Nanobody replacements against a halobacterial output domain

The target was a halobacterial output domain-containing protein from Halobacteria, possibly a single domain of it. The site centered on a helix with hydrophobic L30 and V31 and acidic D34 and E35, flanked by the G37 to I40 stretch and a strand bearing I86.

Target sequence: MPESPHDRSNAGPQAYRTDGYSMISTRVVLVIADETGTEIDALPTLYETINPEALDQLVESATDRAVSVTFEYYNHRITVTGDGEIDVRPV

Starting nanobody: QVQLVESGGGLVQAEGSLRLSCLVSGDTSSFNILGWYRQAPGKQREFVARILTERFINYADSVRGRFTISKDNSKKTLYLQMGSLQPEDTAVYYCRLTSLKIYWGQGTQVTVSS

Predicted structure:
Amino acid sequence: MPESPHDRSNAGPQAYRTDGYSMISTRVVLVIADETGTEIDALPTLYETINPEALDQLVESATDRAVSVTFEYYNHRITVTGDGEIDVRPV
Amino acid sequence: QVQLVESGGGLVQAEGSLRLSCLVSGDTSSFNILGWYRQAPGKQREFVARILTERFINYADSVRGRFTISKDNSKKTLYLQMGSLQPEDTAVYYCRLTSLKIYWGQGTQVTVSS
Repeated sequence: MPESPHDRSNAGPQAYRTDGYSMISTRVVLVIADETGTEIDALPTLYETINPEALDQLVESATDRAVSVTFEYYNHRITVTGDGEIDVRPV
Repeated sequence: QVQLVESGGGLVQAEGSLRLSCLVSGDTSSFNILGWYRQAPGKQREFVARILTERFINYADSVRGRFTISKDNSKKTLYLQMGSLQPEDTAVYYCRLTSLKIYWGQGTQVTVSS
């Protein structure tokens, strides 16, 4: 049905090369996969916890480190700052 | 299929230095975390360091300040520069790649003599 001109958004690796690499929401999922030794397709979607697009937009719009977002995902407390740092701690 | 091959292990005296390399081959996503883990005799495998980008690097507390992780994307190689080595750093060091799947190398032995 949807035949986008650039139907690479669901192709995984290549789809993340440009914007996915810079997107904080994608980095959060990858960090949790790495921290827990859990393959990405076995993780709950980030959407169940926080809107990934909103998180991305908030961090991308931040020009200083005054912005910080804290949420829980997959039994970890995650803090993302406007400079793009991600802190992950077990709950 | 992804393969990770570690090299650079060996015997080194305490306070010495060693650089480990991990060659990544096969069909790999550019979206991944590369890391080093180690397993000492009789202990569980433990985290050492990980890198997503040069601005996204984490170290275990026990190695912070002594070890440096880096990667060269053009050579598809992950590095671990280990300095101020101590006998407690003796272990098999493993390279790991985390993407949609998780891949491990076979490991390289590092032995630090007192």

All structures and reported effects on binding came from computation rather than experiment. Numbering ran sequentially along each chain, not by an antibody scheme. Every replacement was made in the nanobody, on the best design so far, called the incumbent.

The first candidate was R96S. In CDR3, R96 formed a salt bridge with target D34 and hydrogen-bonded to its backbone. With this replacement, binding was predicted to be far poorer. No reliable complex emerged, probably because serine had neither the reach nor the charge to engage D34.

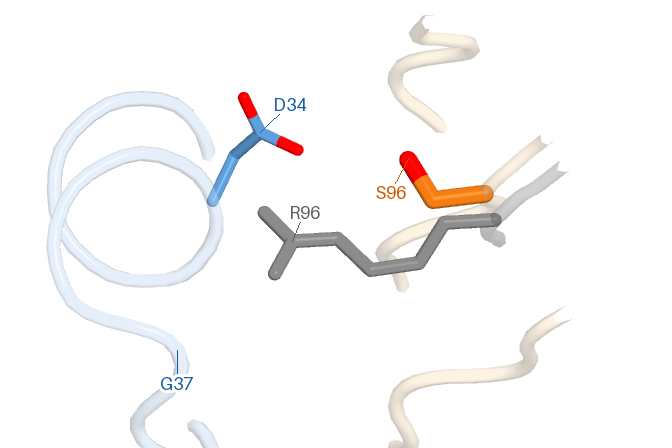
R96S near target D34 and G37, with the old side chain gray, the new one orange and target residues blue. In every panel, a dashed line is a polar contact in that particular model; some don't hold up in repeat predictions, and the text doesn't count them.

L100I changed a CDR3 leucine that lay against target I40 and shared a backbone hydrogen bond with it. Versus the incumbent, it was probably an equally good binder, and L100 stayed. Isoleucine kept the bond but lost the packing, suggesting that the packing mattered little.

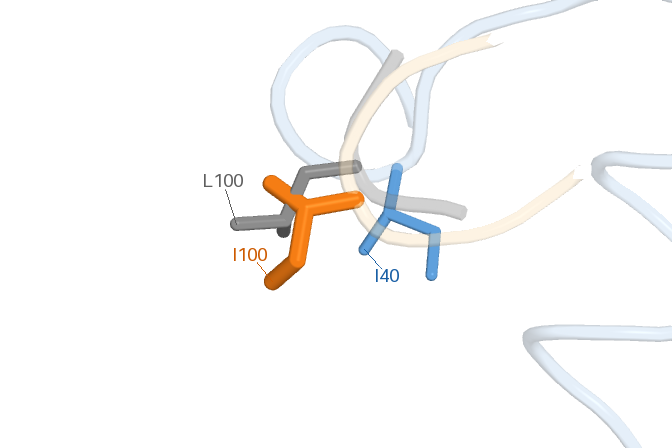
L100I beside target I40.

N32V altered a CDR1 residue that only grazed target L30. The predicted effect was neutral, and N32 remained. Valine was similarly peripheral, which may explain the tolerance, although binder L52 lost contact with target R27.

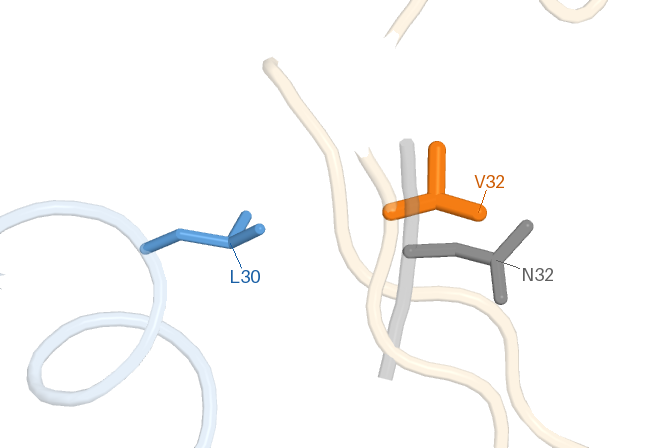
N32V beside target L30.

I102S replaced a CDR3 isoleucine that rested against target G37, T38 and E39, with a backbone hydrogen bond to E39. The prediction: a much worse binder. It had no dependable docking arrangement, and a small polar side chain presumably could not cover this loop.

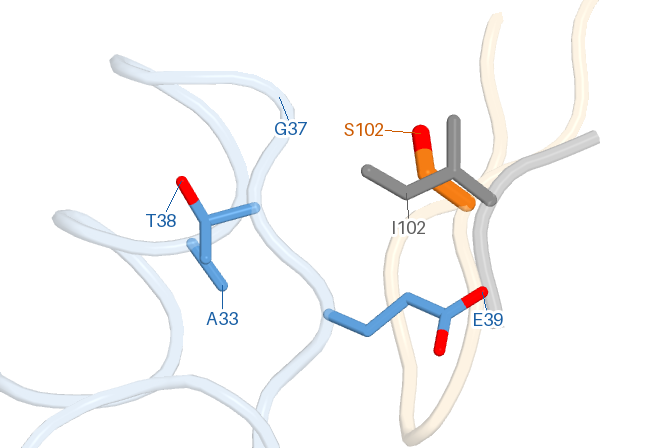
I102S with target A33, G37, T38 and E39.

F31D/T98R came next. CDR1 F31 leaned on target T26 and L30, while CDR3 T98 sat against target A33 and D34 and hydrogen-bonded to D34. Applied together, the replacements yielded a far looser predicted binder, with no trustworthy pose. Arginine may have crowded the helix, but this candidate could not separate the two changes.

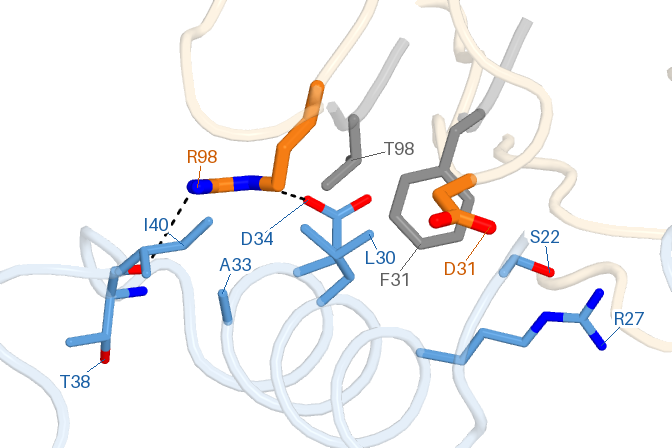
F31D/T98R near target S22, L30, A33 and D34.

S30G/T98D paired that threonine with a CDR1 serine that brushed target Y21. Binding was expected to be much poorer, and the complex could not be modelled convincingly. An aspartate facing target D34 would plausibly be repelled, though glycine might also have loosened CDR1.

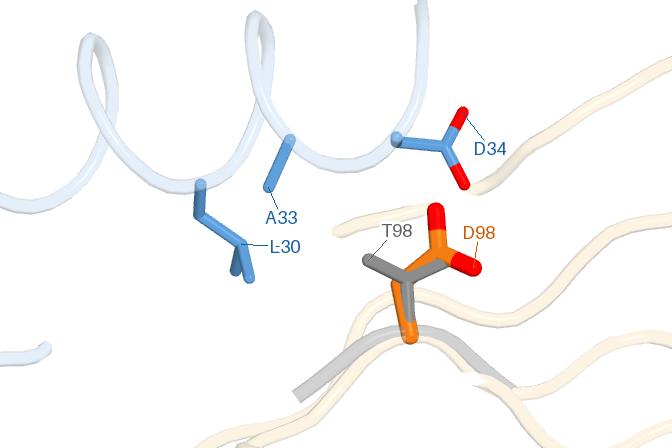
T98D, overlaid on the earlier pose, with target L30, A33 and D34.

S29N/R50Q involved CDR1 S29, which had no persistent target contact, and CDR2 R50, which formed salt bridges with target D34 and E35. This was probably a far weaker binder than the incumbent. Its placement was uncertain. Losing the positive charge was the likelier cause, although R50Q was never tried alone.

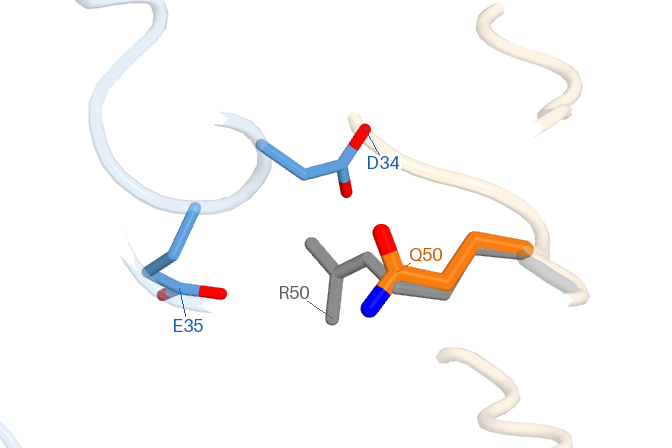
R50Q, overlaid on the earlier pose, with target D34 and E35.

F31D was then tried alone, removing the ring that lay against target T26 and L30. The predicted effect was favorable, and it became the incumbent. The pose shifted, leaving D31 in light contact with target S22, T26 and L30. Those contacts did not explain the gain, though a smaller polar residue may have let the nanobody settle differently. The result pointed to T98R as the problem in the earlier pair.

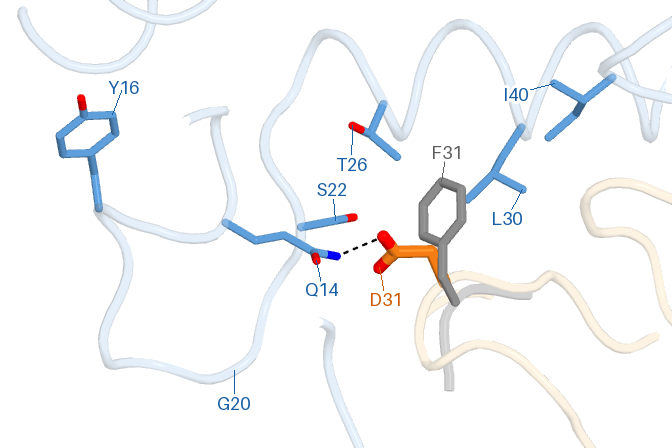
F31D with target residues including S22, T26 and L30.

R96F/T98F replaced both CDR3 residues that hydrogen-bonded to target D34, including the salt-bridging arginine. The prediction: a much worse binder. No credible complex formed in the model. Phenylalanine side chains could supply neither interaction and may have been too bulky, but their separate effects were unknown.

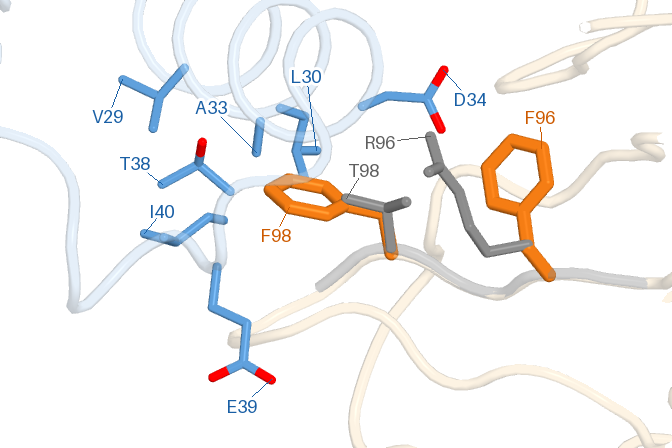
R96F/T98F, overlaid on the earlier pose, near target L30, A33 and D34.

I33A/K101N changed CDR1 I33, nestled against target L30, V31 and D34, and CDR3 K101, salt-bridged to target E39 and D41. The pair yielded a far looser predicted binder, without a reliable pose. Lost hydrophobic bulk, lost charge pairing or both could have been responsible.

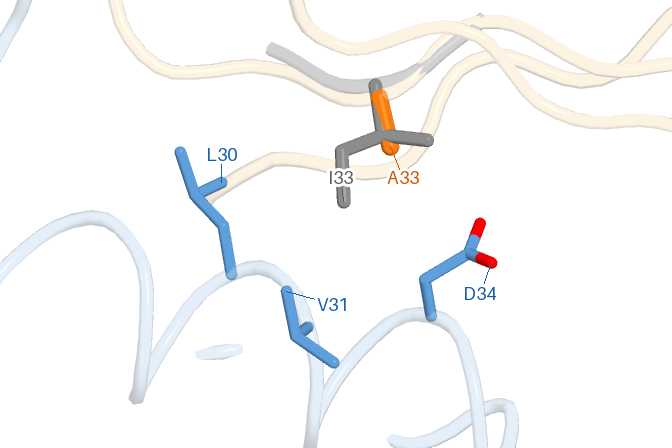
I33A, overlaid on the earlier pose, with target L30, V31 and D34.

S99P altered a CDR3 serine in glancing contact with target L30 and I40. With proline there, binding was likely to be much poorer. The model found no convincing arrangement. Proline restricts the backbone and removes its amide hydrogen, so it may have distorted the loop carrying T98 and I102.

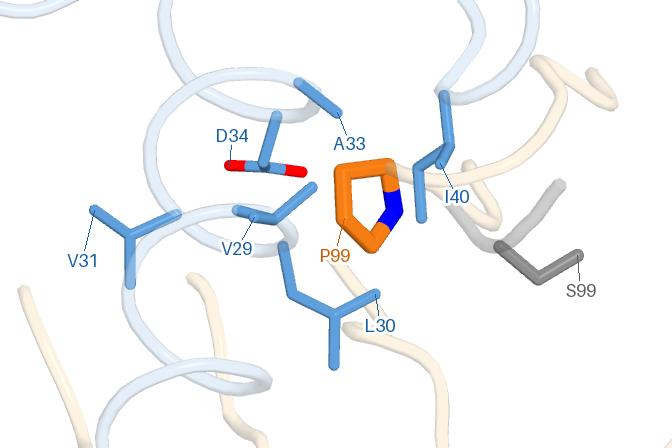
S99P, overlaid on the earlier pose, near target L30, A33 and I40.

R96P returned to the arginine that lay against target D34, held by a salt bridge and a hydrogen bond. Versus the incumbent, it was probably a far weaker binder, and its docking was unresolved. As with serine and phenylalanine, losing the pairing with D34 offered an explanation, perhaps compounded by backbone strain.

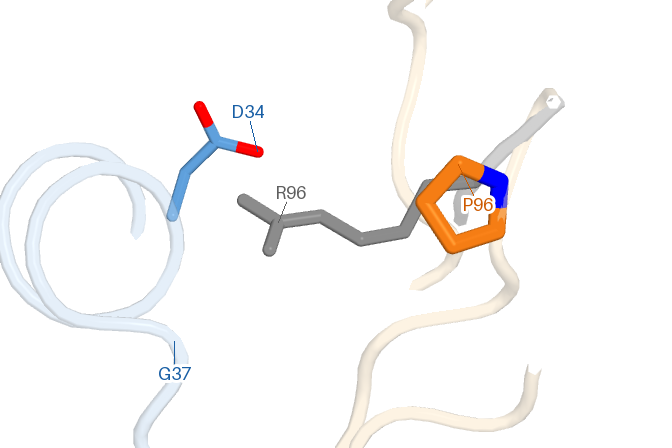
R96P, overlaid on the earlier pose, with target D34 and G37.

T53M changed a CDR2 threonine with no lasting target contact. The predicted effect was strongly unfavorable. In a shifted pose, methionine pressed against target S22, T26, R27 and L30, and binder L52 reached target L30. The added contacts did not explain the loss, although accommodating the longer side chain may have forced a poorer overall fit.

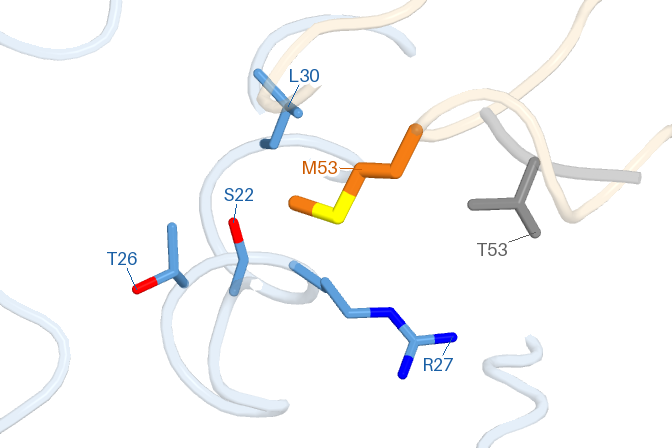
T53M with target S22, T26, R27 and L30, the old binder overlaid on the new pose.

S30Y/F56W combined CDR1 S30, by then without a steady target contact, and CDR2 F56, which touched target R27, G84 and I86. The prediction: a better binder, which became the incumbent. Y30 lay against target Q14. W56 covered target V31 and I86 and hydrogen-bonded to the I86 backbone, which a phenylalanine ring cannot do. Binder D31 gained a backbone hydrogen bond to target Q14, along with packing and a hydrogen bond to S22, while binder L100 let go of target I40. The added polar contacts may have helped, but neither replacement was isolated.

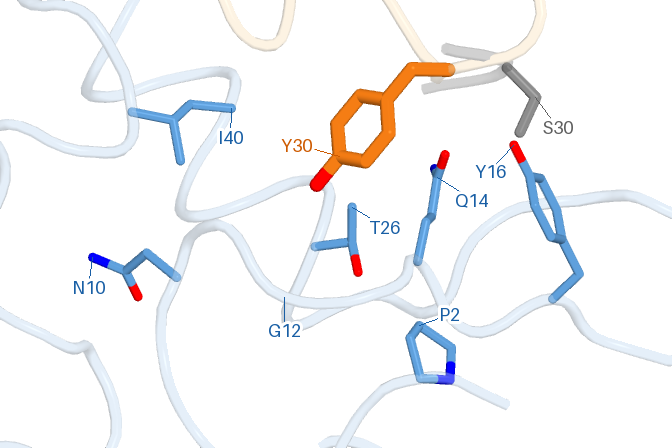
S30Y with target residues including N10, G12, Q14 and Y16.

Y30E removed the ring resting on target Q14. It yielded a predicted binder equivalent to the incumbent, so Y30 stayed. Glutamate found no stable partner and binder D31 lost its bond to Q14, but binder L100 regained its packing and backbone bond with target I40. These changes may have offset each other.

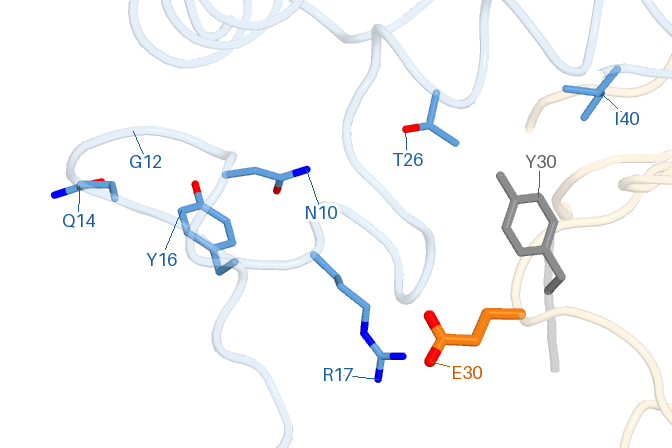
Y30E with target residues including Q14, Y16 and I40.

Y30F took just the hydroxyl from the same tyrosine beside target Q14. Binding was likely to be comparable, and the incumbent stood. F30 touched target A11, Q14 and I40, while binder W56 lost its packing against target I86. Position 30 appeared permissive, which hinted, without proving it, that W56 had contributed more to the earlier gain.

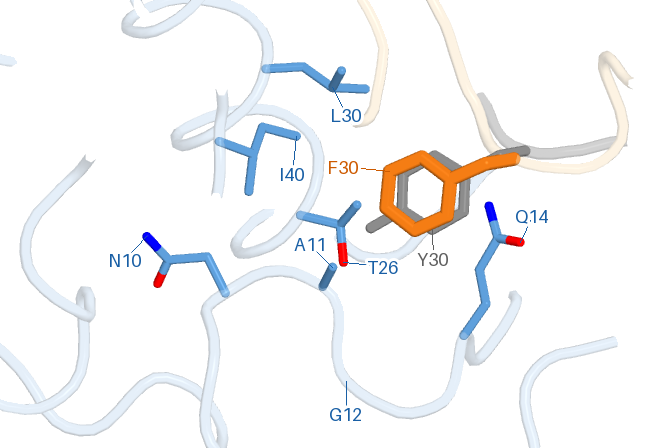
Y30F with target residues including A11, Q14 and I40.

I102V shortened the isoleucine spanning target G37, T38 and E39. Versus the incumbent, it was probably the weaker binder. Valine kept only the packing with E39, and binder W56 also lost its packing against target I86. Together with the larger penalty for serine, this suggested that the loop needed isoleucine's full hydrophobic reach.

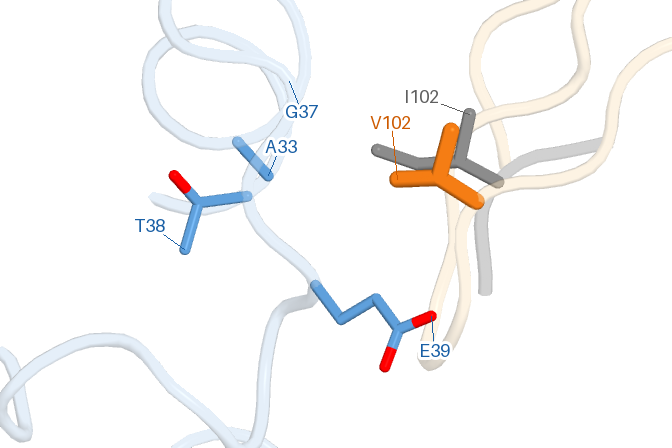
I102V with target A33, G37, T38 and E39.

The best design carried S30Y/F31D/F56W. It was predicted to bind far better than the starting nanobody, with a confidently modelled interface.

Final nanobody: QVQLVESGGGLVQAEGSLRLSCLVSGDTSYDNILGWYRQAPGKQREFVARILTERWINYADSVRGRFTISKDNSKKTLYLQMGSLQPEDTAVYYCRLTSLKIYWGQGTQVTVSS

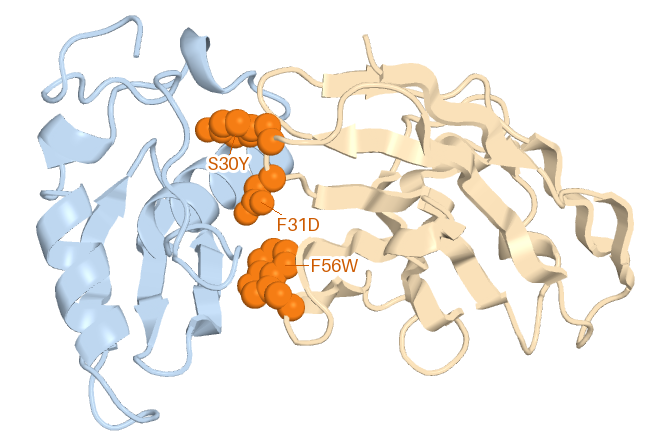
The final complex, with the target pale blue, the nanobody pale orange and the side chains changed from the start as orange spheres.

Overall, the predictions favored a binder organized around target D34: a long, positive arginine at binder position 96, another at 50 also reaching target E35, and a small hydrogen-bonding threonine at 98. They favored isoleucine at 102 over the target's G37 to E39 loop. Hydrophobic I33 against target L30 and V31, and K101 beside target E39, also seemed worth keeping, though positions 33, 50, 98 and 101 were changed only in pairs.

Toward the edges, the predictions preferred aspartate to phenylalanine at binder position 31, near target S22, and supported tryptophan at 56, against target V31 and I86, as part of a pair. Positions 30, 32 and 100 tolerated the alternatives tried. They disfavored removing the positive charges facing D34, putting bulky or charged residues at 98, shrinking 102, and introducing proline at 96 or 99 or methionine at 53.